The starting design is a nanobody that sits against a RanBP2-type domain-containing protein from Oleiagrimonas, and the target sequence may be just one domain of that protein.

Target: MTREPEIYCPACQWHPRGDSRWICARSKGGCGTRWNTFWTGGCCPGCGHHWETTQCLVCKKVSPHVDWYHFPPEEEAQREKAREVTA

Starting nanobody: QVQLVESGGGLVQPGGSLRLSCVDSRSHSTFYFYNWYRQAPGKERELVAALTINGETKYADSVKGRFTISRDNAKNTVYLQMRDLKPEDTAVYYCNLASPFPSSSTPWGQGTQVTVSS

In silico complex, binder last:
């Protein structure tokens, strides 16, 4: 059992590459910085803006950032147990 | 209300080493992303090192092979080990912790100054 999610677009299943870059869009309050959003969990390194959605670079659909993380069924159940014990 | 405290900066000669630390004293929160950034005067803030949700480490090309990010889960502390320091590494260094579950990130702290004098 792995504790690592698989990261891919929830709409078209495209898997980001290491050289993939997103932009902190100025039209939505960003600073224009380019980075791999999956290095930081959606946080722009330039201005600190926390992006809750992520646009797929292939299909262009905008999805909640959290929906890009796909845990194995065993791992997901384990995470839910951990939350219940600590709550 | 101190959330992140960066420390370990200072004045060092070229070729020297420093280890930066970042502690989150509110540490009941779970974070999945741990990052170090730096900002030199007149420049944009840049990502220096990242520890990702999958446990992978990523580095800016300018520091690759010289800097190492690590974490102590028991102390909720993240480190940046810097070796072979160069004048161009001079900057204020900041850490940032983030989670997509729920979507959150820590505010920026004051940072810690690193000065590499030649």
């Amino acid at each position: 059992m792995t504790r690592e999610p698989e990261i891919y677009c929830p709409a078209c299943q495209w898997h980001p590459r290491g050289d993939s870059r997103w932009i902190c869009a100025r039209s939505k309050g960003g600073c224009g910085t380019r980075w791999n959003t999956f290095w930081t969990g959606g946080c722009c390194p330039g201005c600190g803006h926390h992006w809750e959605t992520t646009q797929c670079l292939v299909c262009k659909k905008v999805s909640p950032h959290v929906d890009w993380y796909h845990f194995p069924p065993e791992e997901e159940a384990q995470r839910e147990k951990a939350r219940e014990v600590t709550a | 209300q101190v959330q992140l405290v960066e420390s370990g900066g200072g004045l060092v000669q070229p070729g020297g080493s420093l280890r930066l630390s970042c502690v989150d004293s509110r540490s009941h929160s779970t974070f999945y992303f741990y990052n170090w950034y730096r900002q030199a005067p007149g420049k944009e803030r840049e990502l220096v090192a990242a520890l990702t949700i999958n446990g992978e480490t990523k580095y800016a090309d300018s520091v690759k092979g010289r800097f190492t990010i690590s974490r102590d889960n028991a102390k909720n502390t993240v480190y940046l080990q810097m070796r072979d320091l160069k004048p161009e590494d001079t900057a204020v260094y900041y850490c940032n912790l983030a989670s997509p579950f729920p979507s959150s990130s820590t505010p920026w702290g004051q940072g810690t100054q690193v000065t590499v004098s030649s």

Residues are numbered sequentially along each chain, without an antibody numbering scheme. Every structure and every change in binding described here comes from computation, not from experiment.

All three CDRs reach the target. In CDR1, Phe33 lies across the target's Trp39, Thr40, Gly41 and Tyr69, and Asn35 meets Thr40. In CDR2, Ala50, Thr52 and Lys58 gather around the target's Trp39, while Ile53 touches Pro5 and Tyr69 and Asn54 touches Glu4. In CDR3, Pro100 rests on the target's Tyr69, Phe101 on Val66, Tyr69 and Phe71, and Ser103 hydrogen-bonds to His50. The framework adds Tyr37 and Leu47, both against the target's Pro45. This is the first working design.

## Trial 1: T52Y

The binder's Thr52, which rests against the target's Trp39, becomes tyrosine. Predicted binding is weaker, and the edit is dropped. The variant cannot be placed reliably, so there are no new contacts to read; the ring may simply be too large for the site.

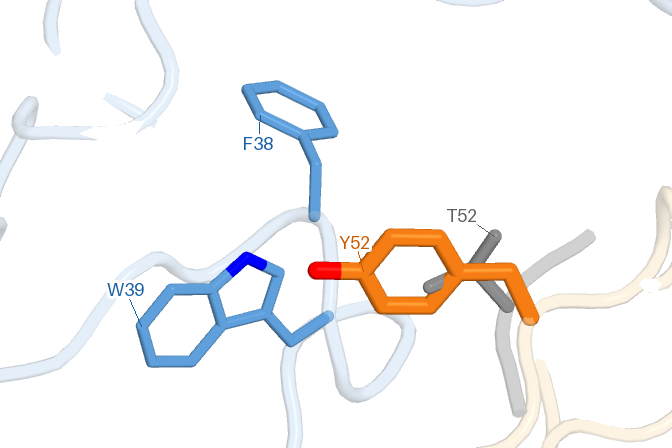
T52Y beside target Phe38 and Trp39, with the variant laid onto the earlier pose and, as in all close-ups, the old side chain gray, the new one orange and target residues blue. These views use one predicted model apiece and draw its polar contacts as dashes; some don't hold up in repeat predictions, and the text doesn't count them.

## Trial 2: S103P

Ser103 in CDR3 hydrogen-bonds to the target's His50 and touches its Glu52. With proline there, predicted binding is essentially unchanged, and serine stays. Proline touches both residues without the hydrogen bond, and the binder's Leu47 leaves the target's Pro45. That hydrogen bond seems to add little.

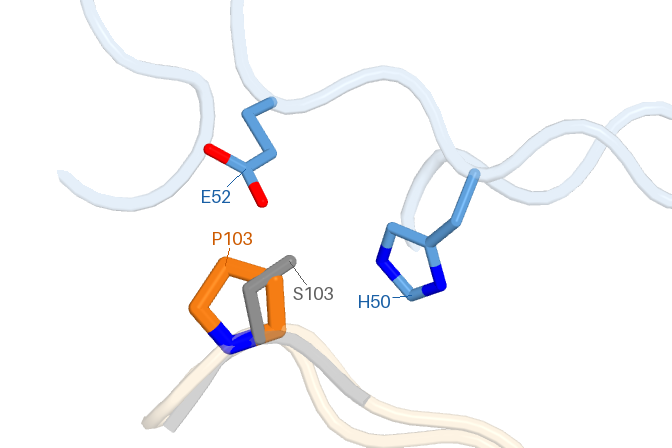
S103P with target His50 and Glu52.

## Trial 3: Y32Q

Glutamine replaces Tyr32, a CDR1 residue with no consistent target contact. The result is a predicted loss, so tyrosine stays. The variant has no dependable pose, and contacts offer no explanation, though the ring might support the loop's shape.

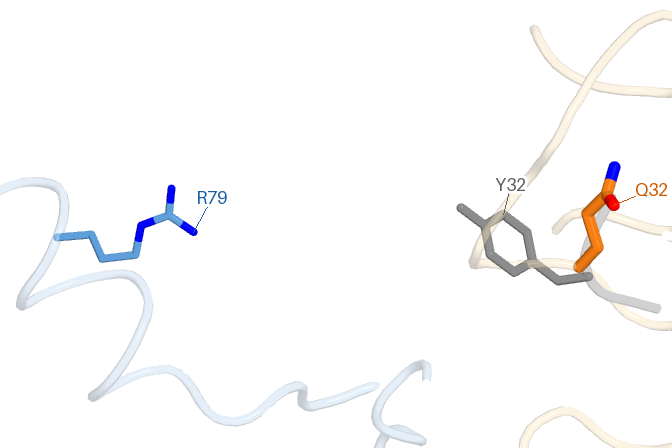
Y32Q with target Arg79.

## Trial 4: K58G

Lys58 in CDR2 lies against the target's Trp39, and glycine removes its side chain altogether. Predicted binding is much stronger, and K58G enters the working design. Gly58 only grazes Trp39, while the binder's Phe31 picks up the target's Phe71. A long, charged side chain may have crowded the tryptophan, and removing it probably lets the nanobody settle better.

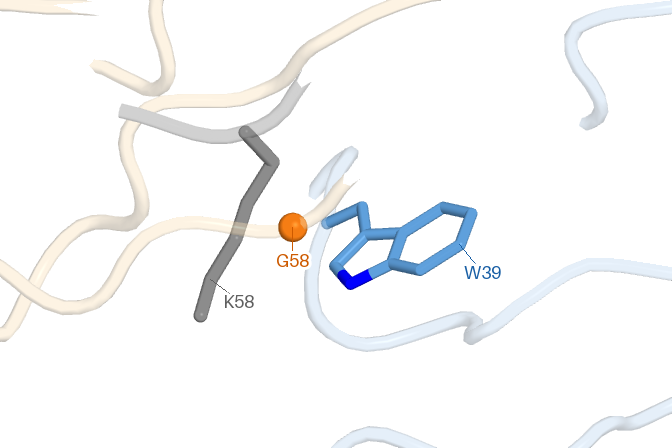
K58G with target Trp39.

## Trial 5: T52V

Thr52, still against the target's Trp39, becomes valine, which has nearly the same shape but no hydroxyl. This brings a predicted loss and is not kept. Valine holds the Trp39 contact, the binder's Phe31 gains the target's Tyr69, and Ile53 gains Glu4 and Ile7. The added contacts do not explain the loss; perhaps the hydroxyl helps organize CDR2.

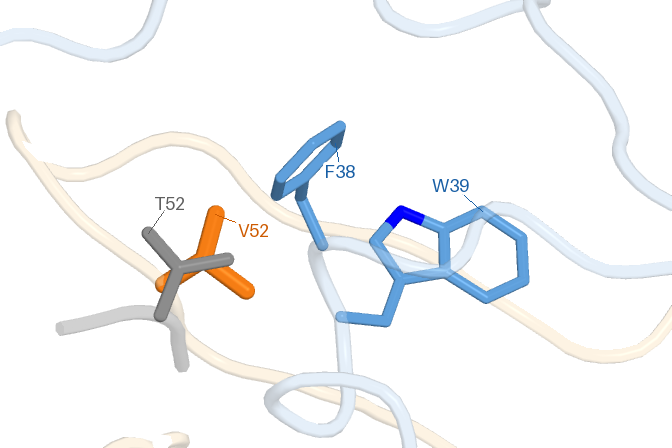
T52V with target Phe38 and Trp39.

## Trial 6: I53L

The binder's Ile53 bridges the target's Pro5 and Tyr69. Its isomer leucine gives weaker predicted binding, so isoleucine remains. Leucine keeps Tyr69 but loses Pro5, which suggests that branching close to the backbone matters for reaching both.

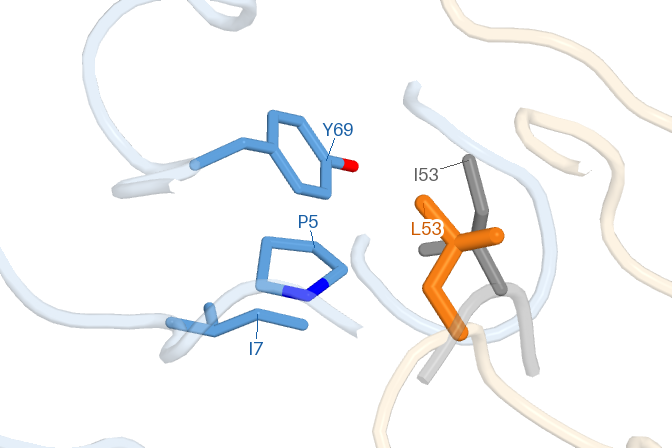
I53L with target Pro5, Ile7 and Tyr69.

## Trial 7: Y59I

Tyr59 in CDR2 only brushes the target's Arg21 and Trp39. Changing it to isoleucine leaves predicted binding about level, and the working design keeps tyrosine. Isoleucine retains just a faint touch on Trp39, as fits a position at the edge of the interface.

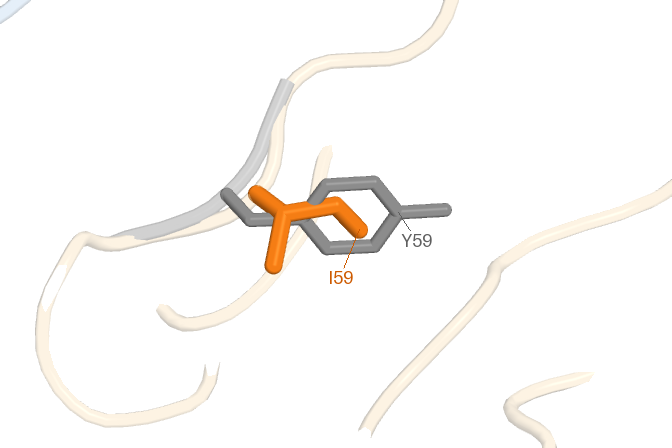
Y59I, with no target residue close enough to be drawn.

## Trial 8: N54Y

The binder's Asn54, now lying against the target's Pro5 and Ile7, becomes tyrosine. A large predicted loss follows, and the edit is discarded. Tyr54 hydrogen-bonds to the target's Ile7 backbone and touches His15, the binder's Glu56 bonds to the Gly18 backbone, and Ile53 gains Ile7. However, Phe33 loses the target's Thr40 and Ile53 loses Tyr69. The bulky ring appears to gain peripheral contacts at the expense of central ones.

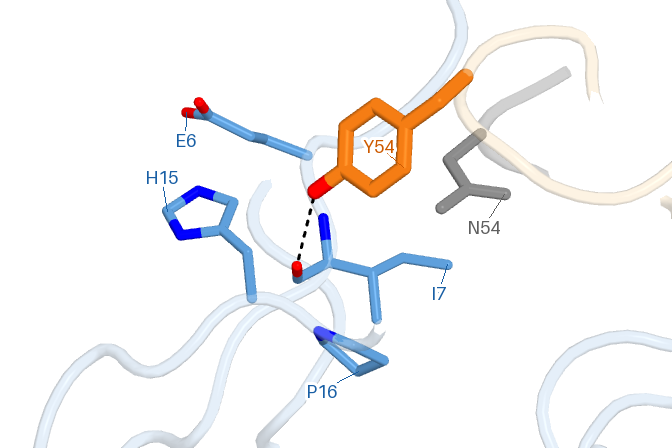
N54Y with target Glu6, Ile7, His15 and Pro16, the old binder laid onto the new pose.

## Trial 9: T52N

Asparagine now replaces the binder's Thr52 next to the target's Trp39. Predicted binding weakens, and threonine stays. The pose shifts, leaving Asn52 off Trp39 and only skimming the target's Ile7 and Phe38. Taken with tyrosine and valine, this suggests the site needs both threonine's compact shape and its hydroxyl.

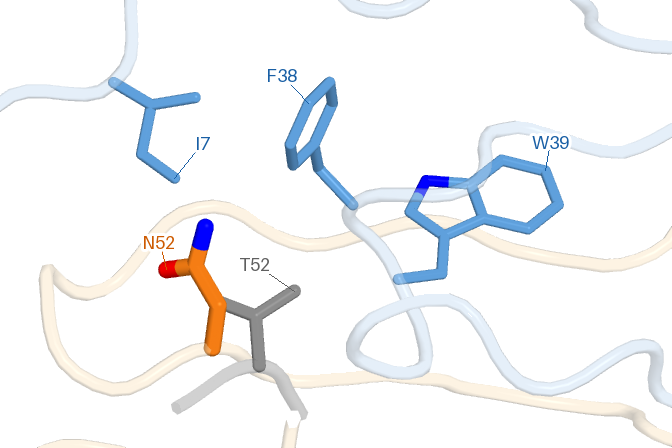
T52N with target Ile7, Phe38 and Trp39.

## Trial 10: Y59W

The binder's Tyr59, in slight contact with the target's Arg21 and Trp39, is enlarged to tryptophan. The outcome is a predicted loss, and the edit is set aside. The same faint contacts persist, so they do not account for it. Since isoleucine is tolerated, the extra bulk may be the difficulty.

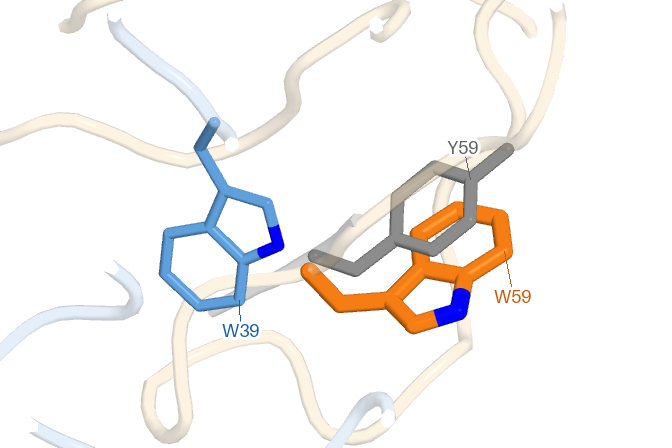
Y59W with target Trp39.

## Trial 11: S99I

Ser99 in CDR3 makes a backbone hydrogen bond to the target's His50. With isoleucine in its place, predicted binding is weaker, so serine is retained. Ile99 has no lasting target contact, and the binder's Ser103 makes a backbone bond to His50 instead. A larger side chain probably changes how the loop lies.

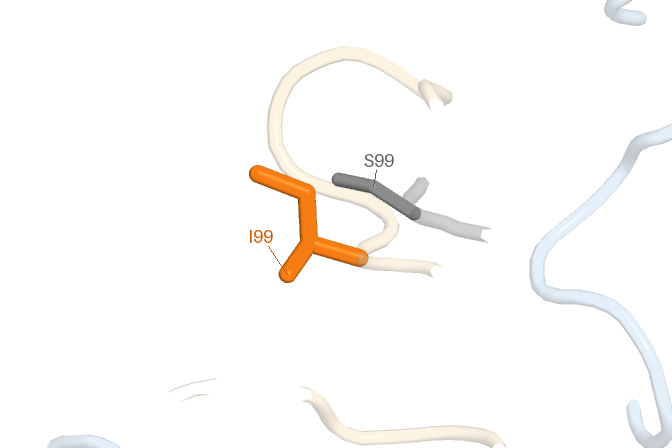
S99I, with no target residue near enough to be drawn.

## Trial 12: F101N

Phe101 in CDR3, which covers the target's Val66, becomes asparagine. This is a predicted loss and goes no further. Asn101 leaves Val66 and makes only glancing contact with the target's His50. A small amide is presumably a poor substitute for an aromatic ring on a nonpolar surface.

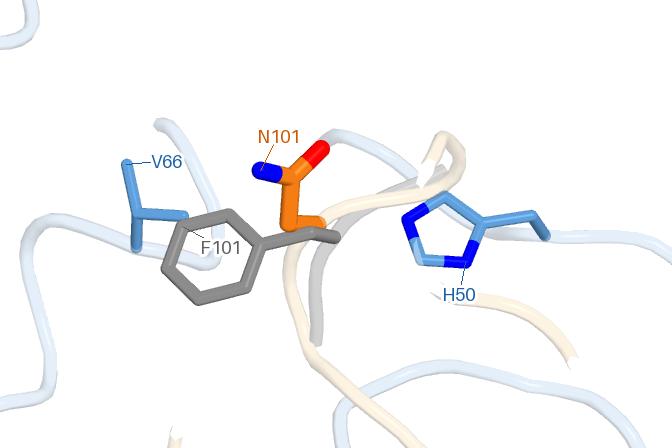
F101N with target His50 and Val66.

## Trial 13: I53R

Arginine replaces the binder's Ile53 between the target's Pro5 and Tyr69. Predicted binding is weaker, and the working design stands. The pose shifts, with Arg53 lying against the target's Glu4 instead. The binder's Tyr32 gains Pro5, but Phe31 loses Phe71 and Thr52 loses Trp39. Reaching an acidic neighbor apparently does not repay the lost nonpolar contacts.

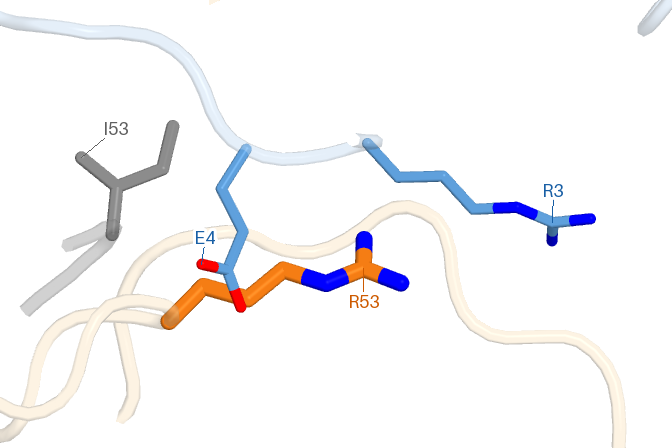
I53R with target Arg3 and Glu4, the old binder laid onto the new pose.

## Trial 14: A98P

Ala98 in CDR3 sits against the target's Thr40. Proline here produces a predicted loss, so alanine stays. The Thr40 contact survives, leaving the result unexplained by contacts; proline may constrain the base of the loop unfavorably.

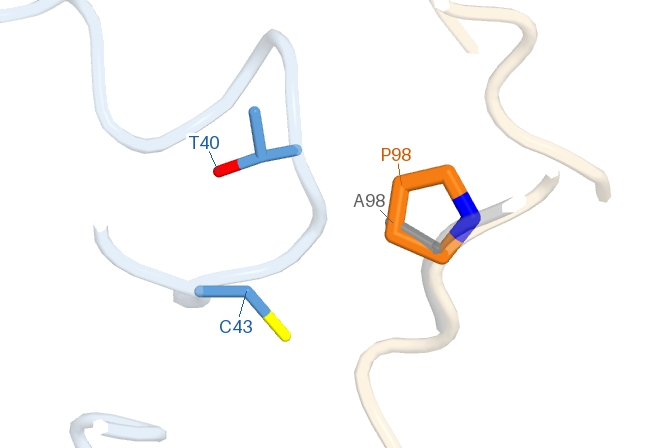
A98P with target Thr40 and Cys43.

## Trial 15: S99H

The binder's Ser99, with its backbone bond to the target's His50, becomes histidine. Predicted binding is much weaker, and the edit is rejected. His99 lacks that bond and only grazes the target's Gly41. Both larger replacements lose the bond, so a small residue probably helps this backbone approach the target.

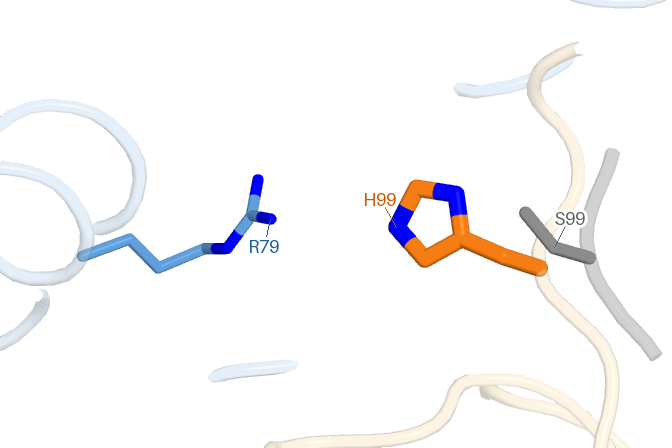
S99H with target Arg79, the old binder laid onto the new pose.

## Trial 16: I53M

Flexible, unbranched methionine takes the place of the binder's Ile53 against the target's Pro5 and Tyr69. Predicted binding falls, and isoleucine is kept. Met53 leaves both partners and merely brushes the target's Glu4, while the binder's Phe31 gains Tyr69 and Phe33 loses Thr40. All three replacements lose Pro5, suggesting that isoleucine's shape matters beyond its hydrophobicity.

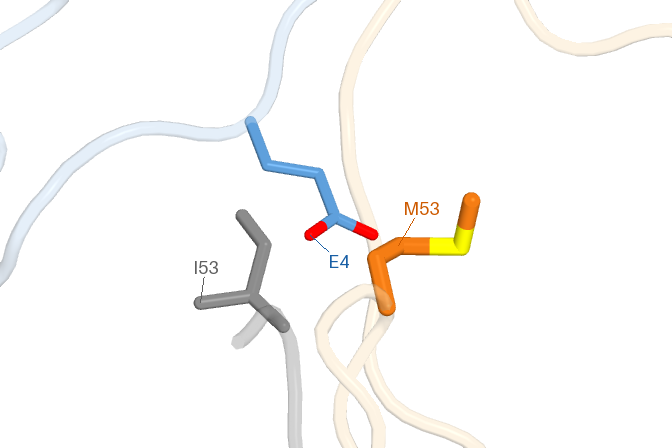
I53M with target Glu4, the old binder laid onto the new pose.

## Trial 17: G58R

The binder's Gly58, which scarcely reaches the target's Trp39, becomes arginine. The predicted loss is large, and glycine remains. Arg58 presses against Trp39 and the pose shifts: the binder's Asn35 gains the target's Thr40 and Trp108 gains Gly48, but Phe31 loses Phe71. Arginine often stacks well on tryptophan, yet here, like lysine, it seems to obstruct a better seating.

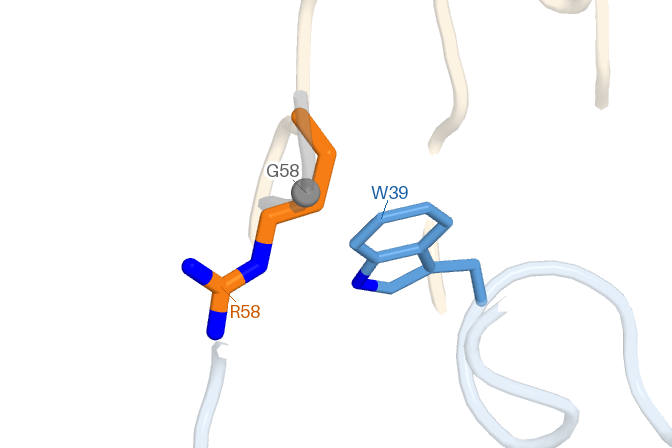
G58R with target Trp39.

## Trial 18: F33I

Phe33 in CDR1 spreads across the target's Phe38, Trp39, Thr40, Gly41 and Tyr69. Replacing it with isoleucine gives a predicted gain, and F33I joins the working design. Ile33 touches only Thr40. Contacts at this position do not explain the gain, but the smaller side chain may let its neighbors fit more closely.

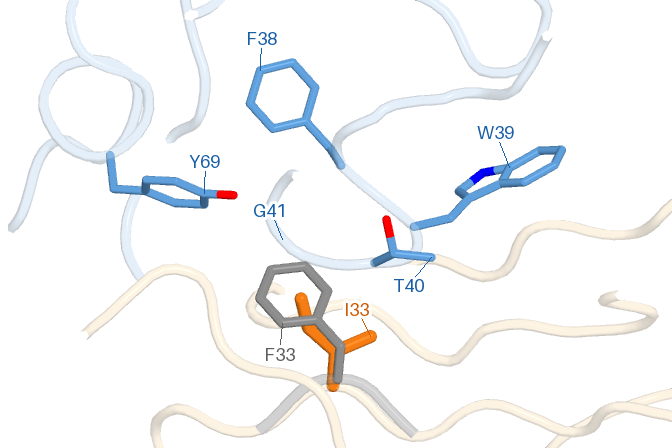
F33I with target Phe38, Trp39, Thr40, Gly41 and Tyr69.

## The final design

The best design carries K58G and F33I. Its predicted binding is much stronger than the starting design's, and its modelled interface is moderately confident.

Final nanobody: QVQLVESGGGLVQPGGSLRLSCVDSRSHSTFYIYNWYRQAPGKERELVAALTINGETGYADSVKGRFTISRDNAKNTVYLQMRDLKPEDTAVYYCNLASPFPSSSTPWGQGTQVTVSS

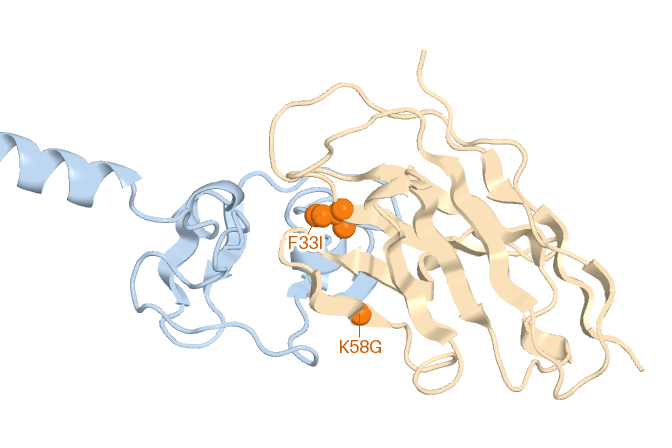
The final complex, with the target pale blue, the binder pale orange and the side chains that differ from the start as orange spheres.

## What the target wants

The predictions favor a close, largely nonpolar fit around the target's helical Trp39 and Thr40. The binder's Leu47, Ala50 and Thr52 surround Trp39, Asn35 hydrogen-bonds to its backbone, and Ile33 and Ala98 meet Thr40. Around this center, Ile53 bridges the target's Pro5 and Tyr69, Asn54 meets Ile7, Pro100 rests on Gly41 and Tyr69, and Tyr37 and Leu47 cover Pro45. The binder's Phe101 covers the target's Val66 and shares Phe71 with Phe31. Several of these binder positions were never varied, so their importance is inferred from the pose alone.

Among the side chains tried, the predictions favor glycine at binder position 58, isoleucine at 33 and 53, threonine at 52, alanine at 98, small residues at 54 and 99, and aromatic rings at 32 and 101. Position 59 tolerates isoleucine and 103 tolerates proline. They disfavor long cationic side chains at 53 and 58, large rings at 52, 54 and 99, tryptophan at 59 and proline at 98. Extra contacts are a poor guide here, since both predicted gains come from smaller side chains that touch less of the target.